# Editing a nanobody against a Methanobrevibacter DUF4406 protein

The surface covered on this DUF4406 domain-containing protein from Methanobrevibacter sp. comprised a helical face, a neighboring strand with its flanking loops, and part of another helix. The binder was a nanobody, numbered here sequentially like the target, not by an antibody scheme. All structures were predicted, and every binding outcome was inferred from them without measurement.

Target: MSKLKIMLSRPMKGKTKTEIDKDTNEMANLIFDYYGEATYDIMSSIVEDHTEKSELECFSESIFFMSQADMLAMGHGWENSRGCKLEHEIAKAYNVPIIYLDDIKKELCE

Starting nanobody: QVQLVESGGGLVQVGGSLRLSCVVSGSVSNILIMGWYRQAPGKRREMVADILSDGTTSYAGSVKGRFTISRDNAKKTSYLQMNNVKPEDTGVYYCRLLDRYEYWGQGTQVTVSS

Every edit was in the binder, and each mutant was made from and compared with the incumbent, the best design so far.

## R96Q

R96, in CDR3, hydrogen-bonded to N25 and N29 on the target helix. The edit was predicted to hurt binding. The mutant had no reliable placement, perhaps because glutamine lacks arginine's reach and charge.

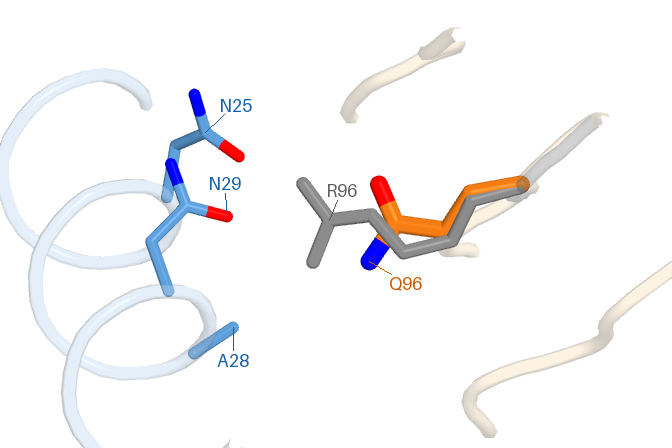
R96Q near target N25, A28 and N29, with the old side chain gray, the new one orange and target residues blue. Only one of the repeated predictions is pictured each time, with dashes for its possible hydrogen bonds; the text follows the consensus of the predictions, so the two can differ.

## D54N

D54, in CDR2, hydrogen-bonded to target T18. Predicted affinity was compromised, and the binding mode became uncertain. Asparagine is similar in shape but neutral, so it may have been a weaker acceptor.

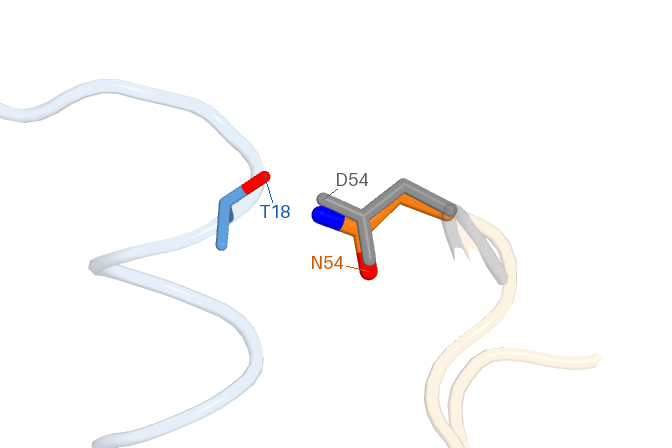
D54N beside target T18.

## N30H

N30, in CDR1, rested against target E48. With histidine present, modelled binding appeared unaffected. H30 kept the contact and added a hydrogen bond to E48, but this did not displace the incumbent.

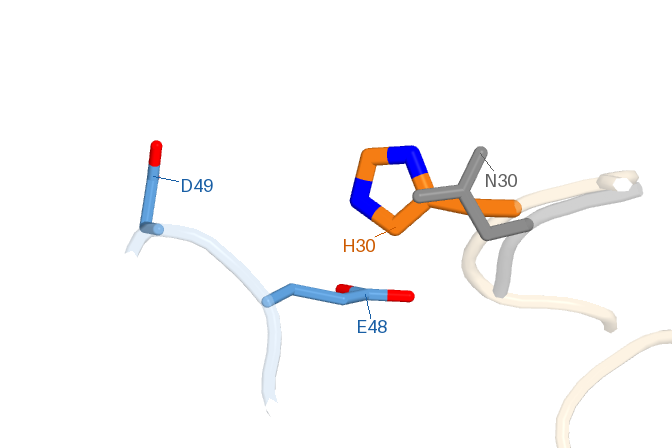
N30H beside target E48 and D49.

## I33E

I33, in CDR1, lay against target N25. The mutant was a worse predicted binder than the incumbent and found no convincing position. Glutamate probably suited this spot poorly, bringing a negative charge near target D21.

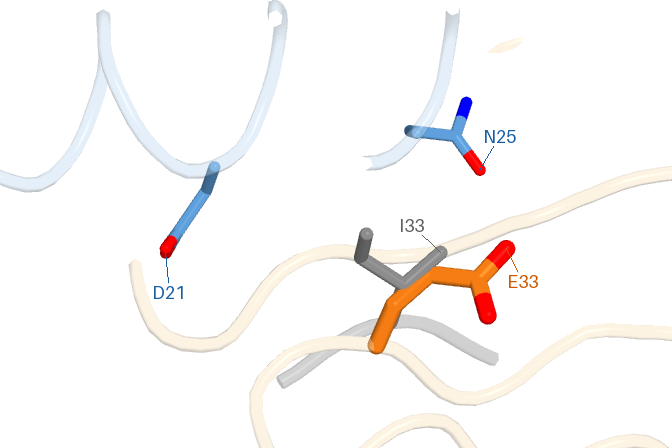
I33E near target D21 and N25.

## N30M and D50E

N30 touched target E48, while D50, in CDR2, packed against target N25 and hydrogen-bonded to N25 and N29. Together the edits left predicted binding essentially unchanged. M30 reached target K17, I46 and E48, and E50 kept both hydrogen bonds but lost the packing. Both positions seemed tolerant, and neither edit was kept.

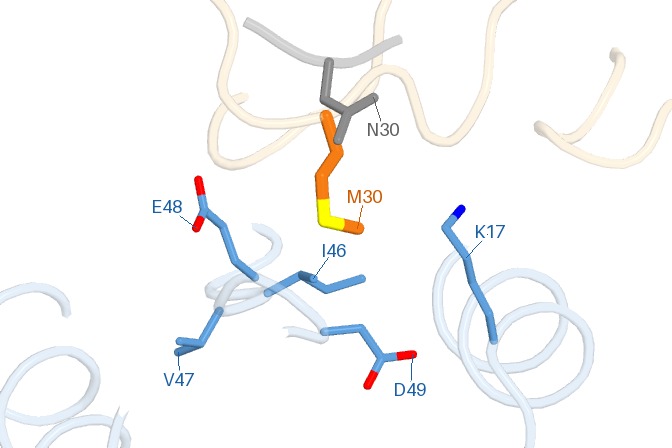
N30M among target K17, I46 and E48.

## R100L and E102Y

In CDR3, R100 and E102 made backbone-to-backbone hydrogen bonds with target S44 and I42, respectively, and packed against target F65 and I42. Predicted affinity fell, and no dependable complex emerged. Side chains can influence backbone pairing, but neither edit could be blamed individually.

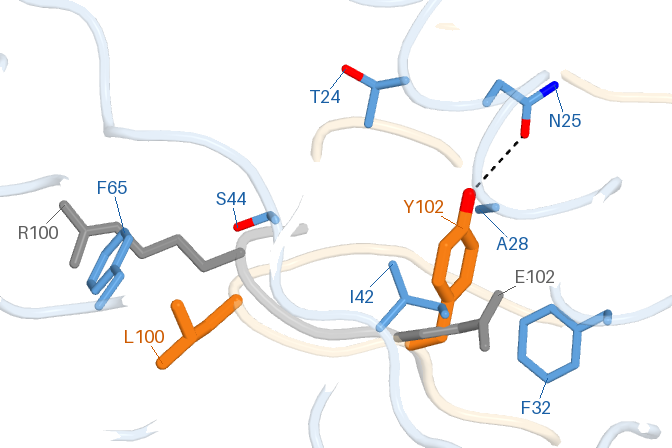
R100L and E102Y near target F32, I42, S44 and F65.

## L52Y

L52, in CDR2, leaned on target D21 and K22. With tyrosine present, modelled binding appeared enhanced, and this mutant became the incumbent. Y52 touched the same residues, while binder Y37 and D50 lost some contacts, so the contacts did not explain the gain.

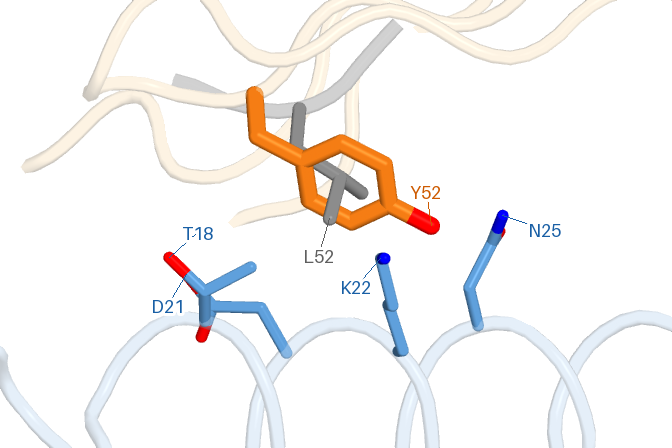
L52Y beside target D21, K22 and N25.

## L32K and I33W

In the incumbent's CDR1, L32 only grazed target D21, and I33 packed against D21 and N25. The double mutant was a better predicted binder, and both edits were carried forward.

K32 packed against target D21 and formed a salt bridge with E48. W33 kept isoleucine's contacts, extended to target A28 and hydrogen-bonded to T24. Lysine plausibly complemented the acidic patch, while tryptophan offered a broad ring with a hydrogen-bond donor. This comparison could not divide the credit.

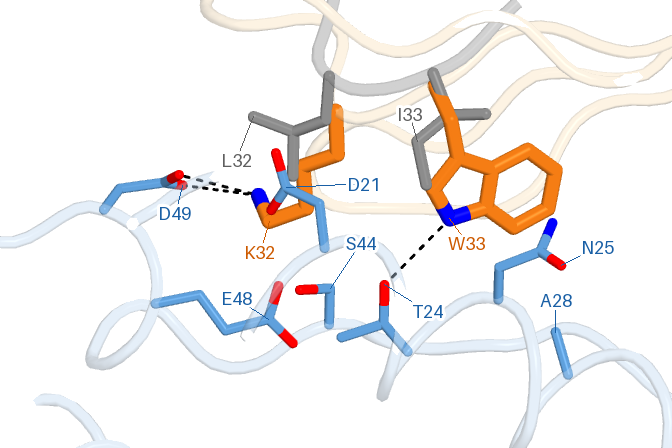
L32K and I33W among target D21, T24, N25, A28 and E48.

## Y52L

Y52 now contacted target D21, K22 and N25. Restoring leucine was predicted to help binding, and the reversion was kept. L52 packed against K22 and N25, while binder D50 regained its hydrogen bond to target N29 and binder S53 gained one to D21. With bulky W33 nearby, the smaller residue may have let CDR2 settle better, suggesting that the preference here depended on its neighbors.

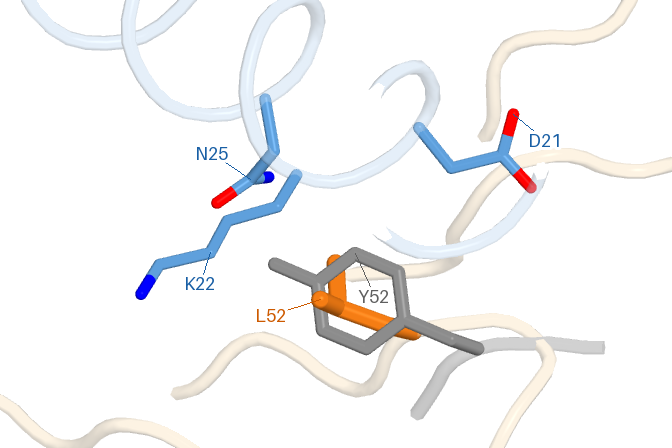
Y52L beside target D21, K22 and N25.

## L98I

L98, in CDR3, packed against target I42 and S44. Predicted affinity was compromised. I98 retained only I42, and amid other shifts binder W33 lost its hydrogen bond to target T24. Branching closer to the backbone may have disturbed the fit.

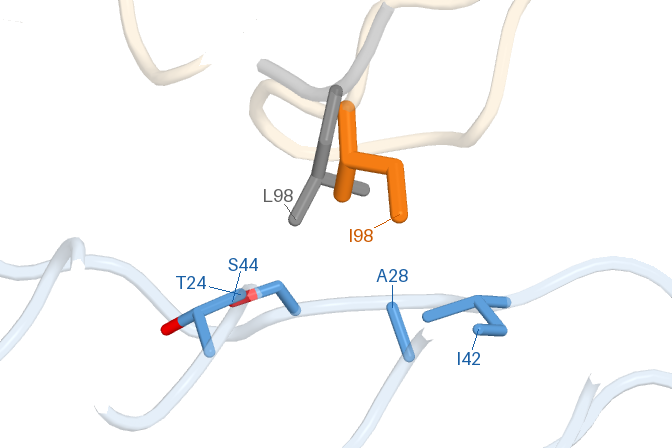
L98I among target T24, A28, I42 and S44.

## R100H and E102G

R100 paired with the backbone of target S44 and packed against I46 and F65. E102 paired with and packed against target I42, also hydrogen-bonding to its backbone through the side chain, despite the like charge of nearby D41. With both edits present, modelled binding appeared greatly diminished, leaving no trustworthy placement. Lost packing and glycine's flexibility could both have contributed.

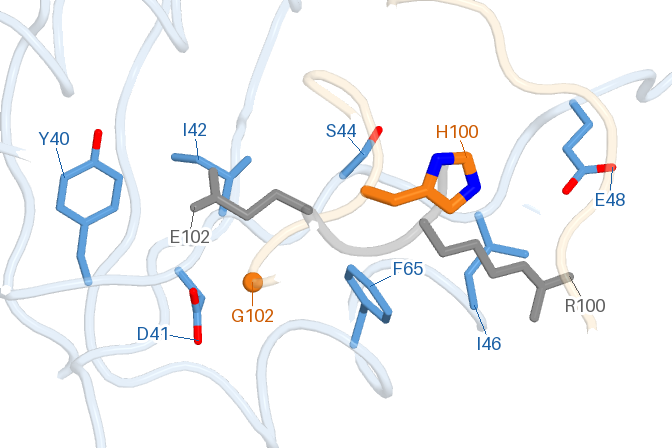
R100H and E102G near target D41, I42, S44, I46 and F65.

## E102L

This edit changed E102 alone, where it met target I42 and sat close to D41. The mutant was a far worse predicted binder and could not be placed reliably. Glutamate's hydrogen bonding apparently mattered more than any repulsion from D41, consistent with both double mutants that replaced it.

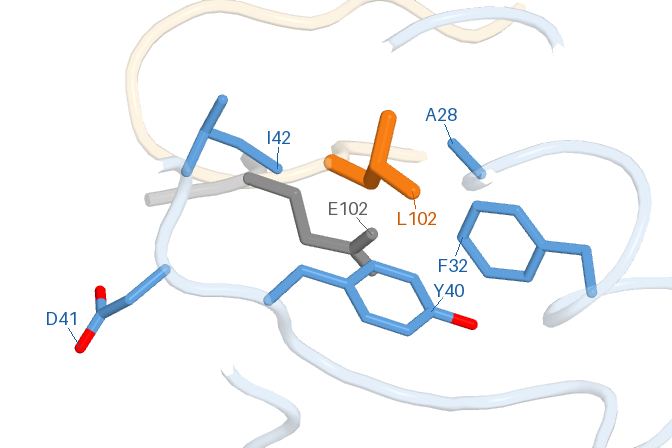
E102L near target Y40, D41 and I42.

## W33G

W33 hydrogen-bonded to target T24 and covered N25 and A28. Glycine was predicted to hurt binding severely, and the complex became uncertain. Removing the side chain presumably left a gap against the helix.

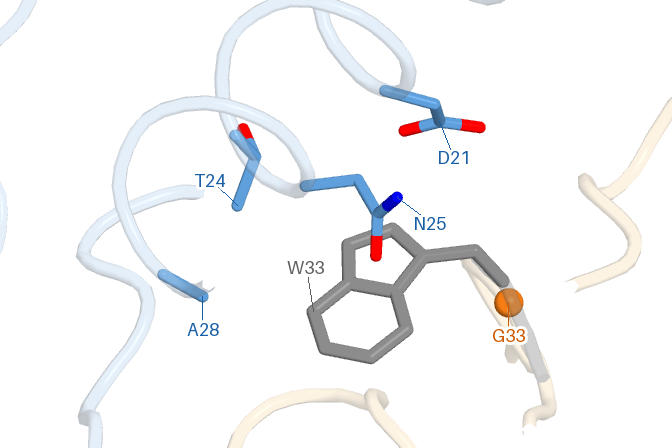
W33G near target T24, N25 and A28.

## W33L

Here leucine replaced the ring that contacted target T24, N25 and A28. Predicted affinity dropped sharply, again without a credible binding mode. Hydrophobicity alone seemed insufficient in this background, pointing to tryptophan's breadth, its hydrogen bond or both.

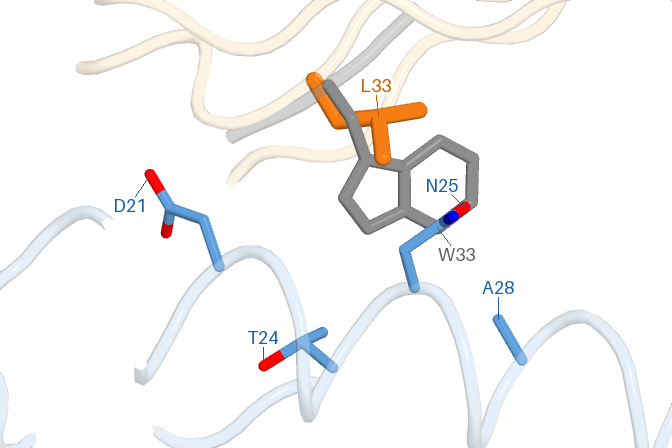
W33L near target T24, N25 and A28.

## R96G and D99Y

In the incumbent, R96 only brushed target A28, N29, F32, Y40 and I42, and D99 scarcely reached target S44. With these edits, modelled binding appeared much diminished, and the nanobody had no dependable position. Such light contacts did not explain the loss, although glycine may have loosened CDR3.

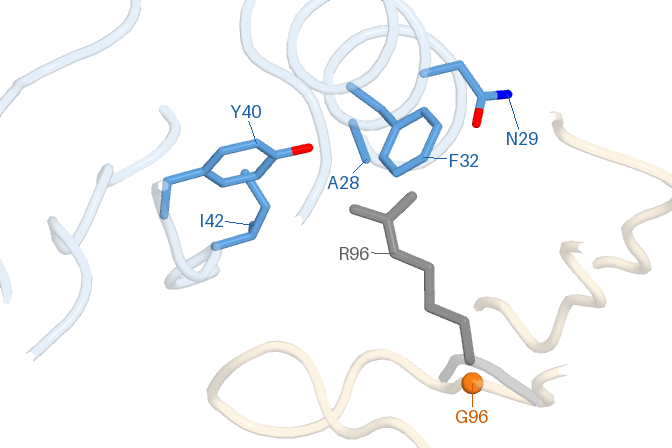
R96G near target A28, N29, F32, Y40 and I42.

## Y101G

Y101, in CDR3, packed against target M43 and F65 and hydrogen-bonded to Q68. The mutant was a much worse predicted binder than the incumbent. G101 made only glancing contact with target I42. Tyrosine probably suited this site by pairing a ring for the hydrophobic patch with a hydroxyl for its polar edge.

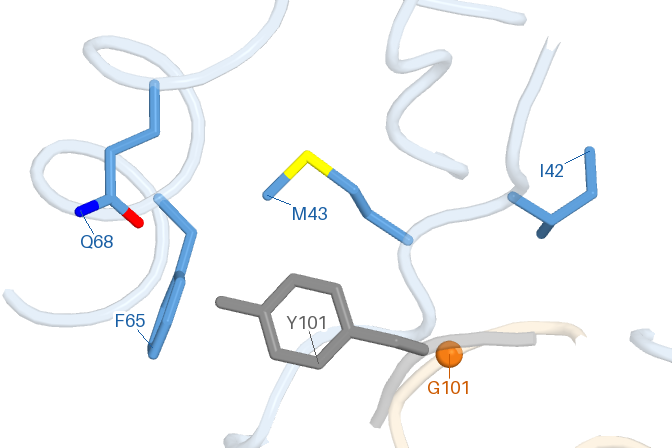
Y101G among target I42, M43, F65 and Q68.

## R96V

This edit changed only R96, which lightly touched the target around N29, F32 and I42. Valine was predicted to hurt binding badly and gave no reliable complex. Since every replacement fared poorly, arginine may have filled space or supported CDR3 in ways its direct contacts did not reveal.

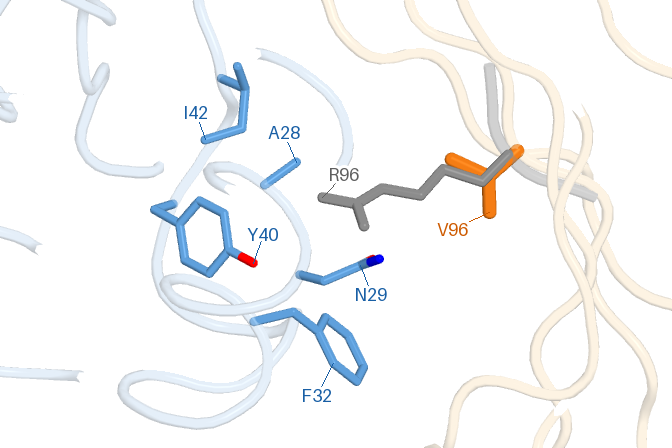
R96V near target A28, N29, F32, Y40 and I42.

## K32R

K32 now packed against target D21, without its earlier salt bridge. Predicted affinity was about the same with arginine, so lysine stayed. R32 formed a salt bridge with D21 and touched target I46, but approached positively charged target K17, and binder R100 lost its I46 contact. These effects may have cancelled.

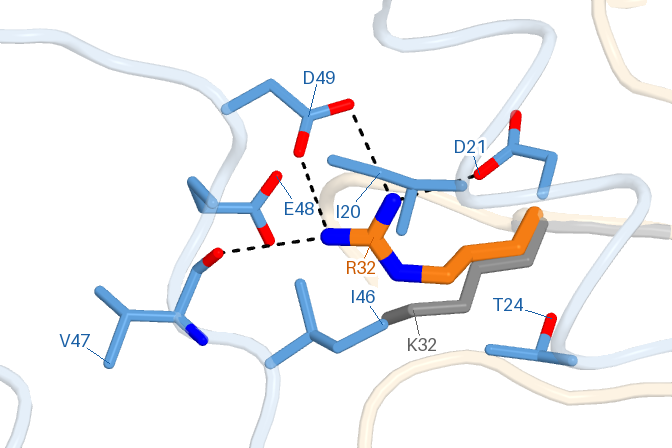
K32R among target D21, I46 and E48.

## The resulting design

The best design was the incumbent established by Y52L, differing from the start only by L32K and I33W. It was predicted to bind far better than the starting nanobody, though confidence in its interface was moderate.

Final nanobody: QVQLVESGGGLVQVGGSLRLSCVVSGSVSNIKWMGWYRQAPGKRREMVADILSDGTTSYAGSVKGRFTISRDNAKKTSYLQMNNVKPEDTGVYYCRLLDRYEYWGQGTQVTVSS

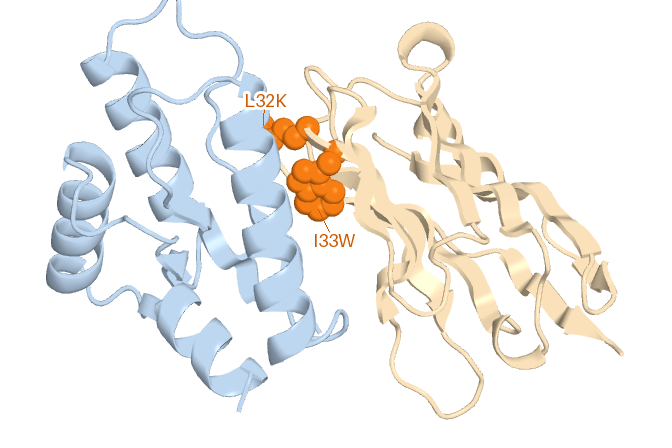
The final complex, with the target pale blue, the binder pale orange and side chains that differ from the start as orange spheres.

## What this target wants from a binder

Against the target helix, the predictions favored a broad, hydrogen-bonding tryptophan at binder position 33, with lysine or arginine at 32 near the target's acidic residues. Alongside that pair, leucine was preferred at 52. Binder D50 supplied hydrogen bonds to target N25 and N29, and aspartate was preferred to asparagine at 54. Binder framework residues Y37, R45 and W104 covered target F32 but were never varied.

Along the target strand, the predictions favored keeping binder L98 against I42, Y101 over M43 and F65, and E102 hydrogen-bonded to the I42 backbone. Binder R96 was worth keeping despite its sparse contacts, whereas R100 was never tested alone. Position 30 appeared tolerant.

The predictions argued against shrinking binder positions 33, 96 or 101, placing an acid at 33, swapping leucine for isoleucine at 98, or making 102 hydrophobic.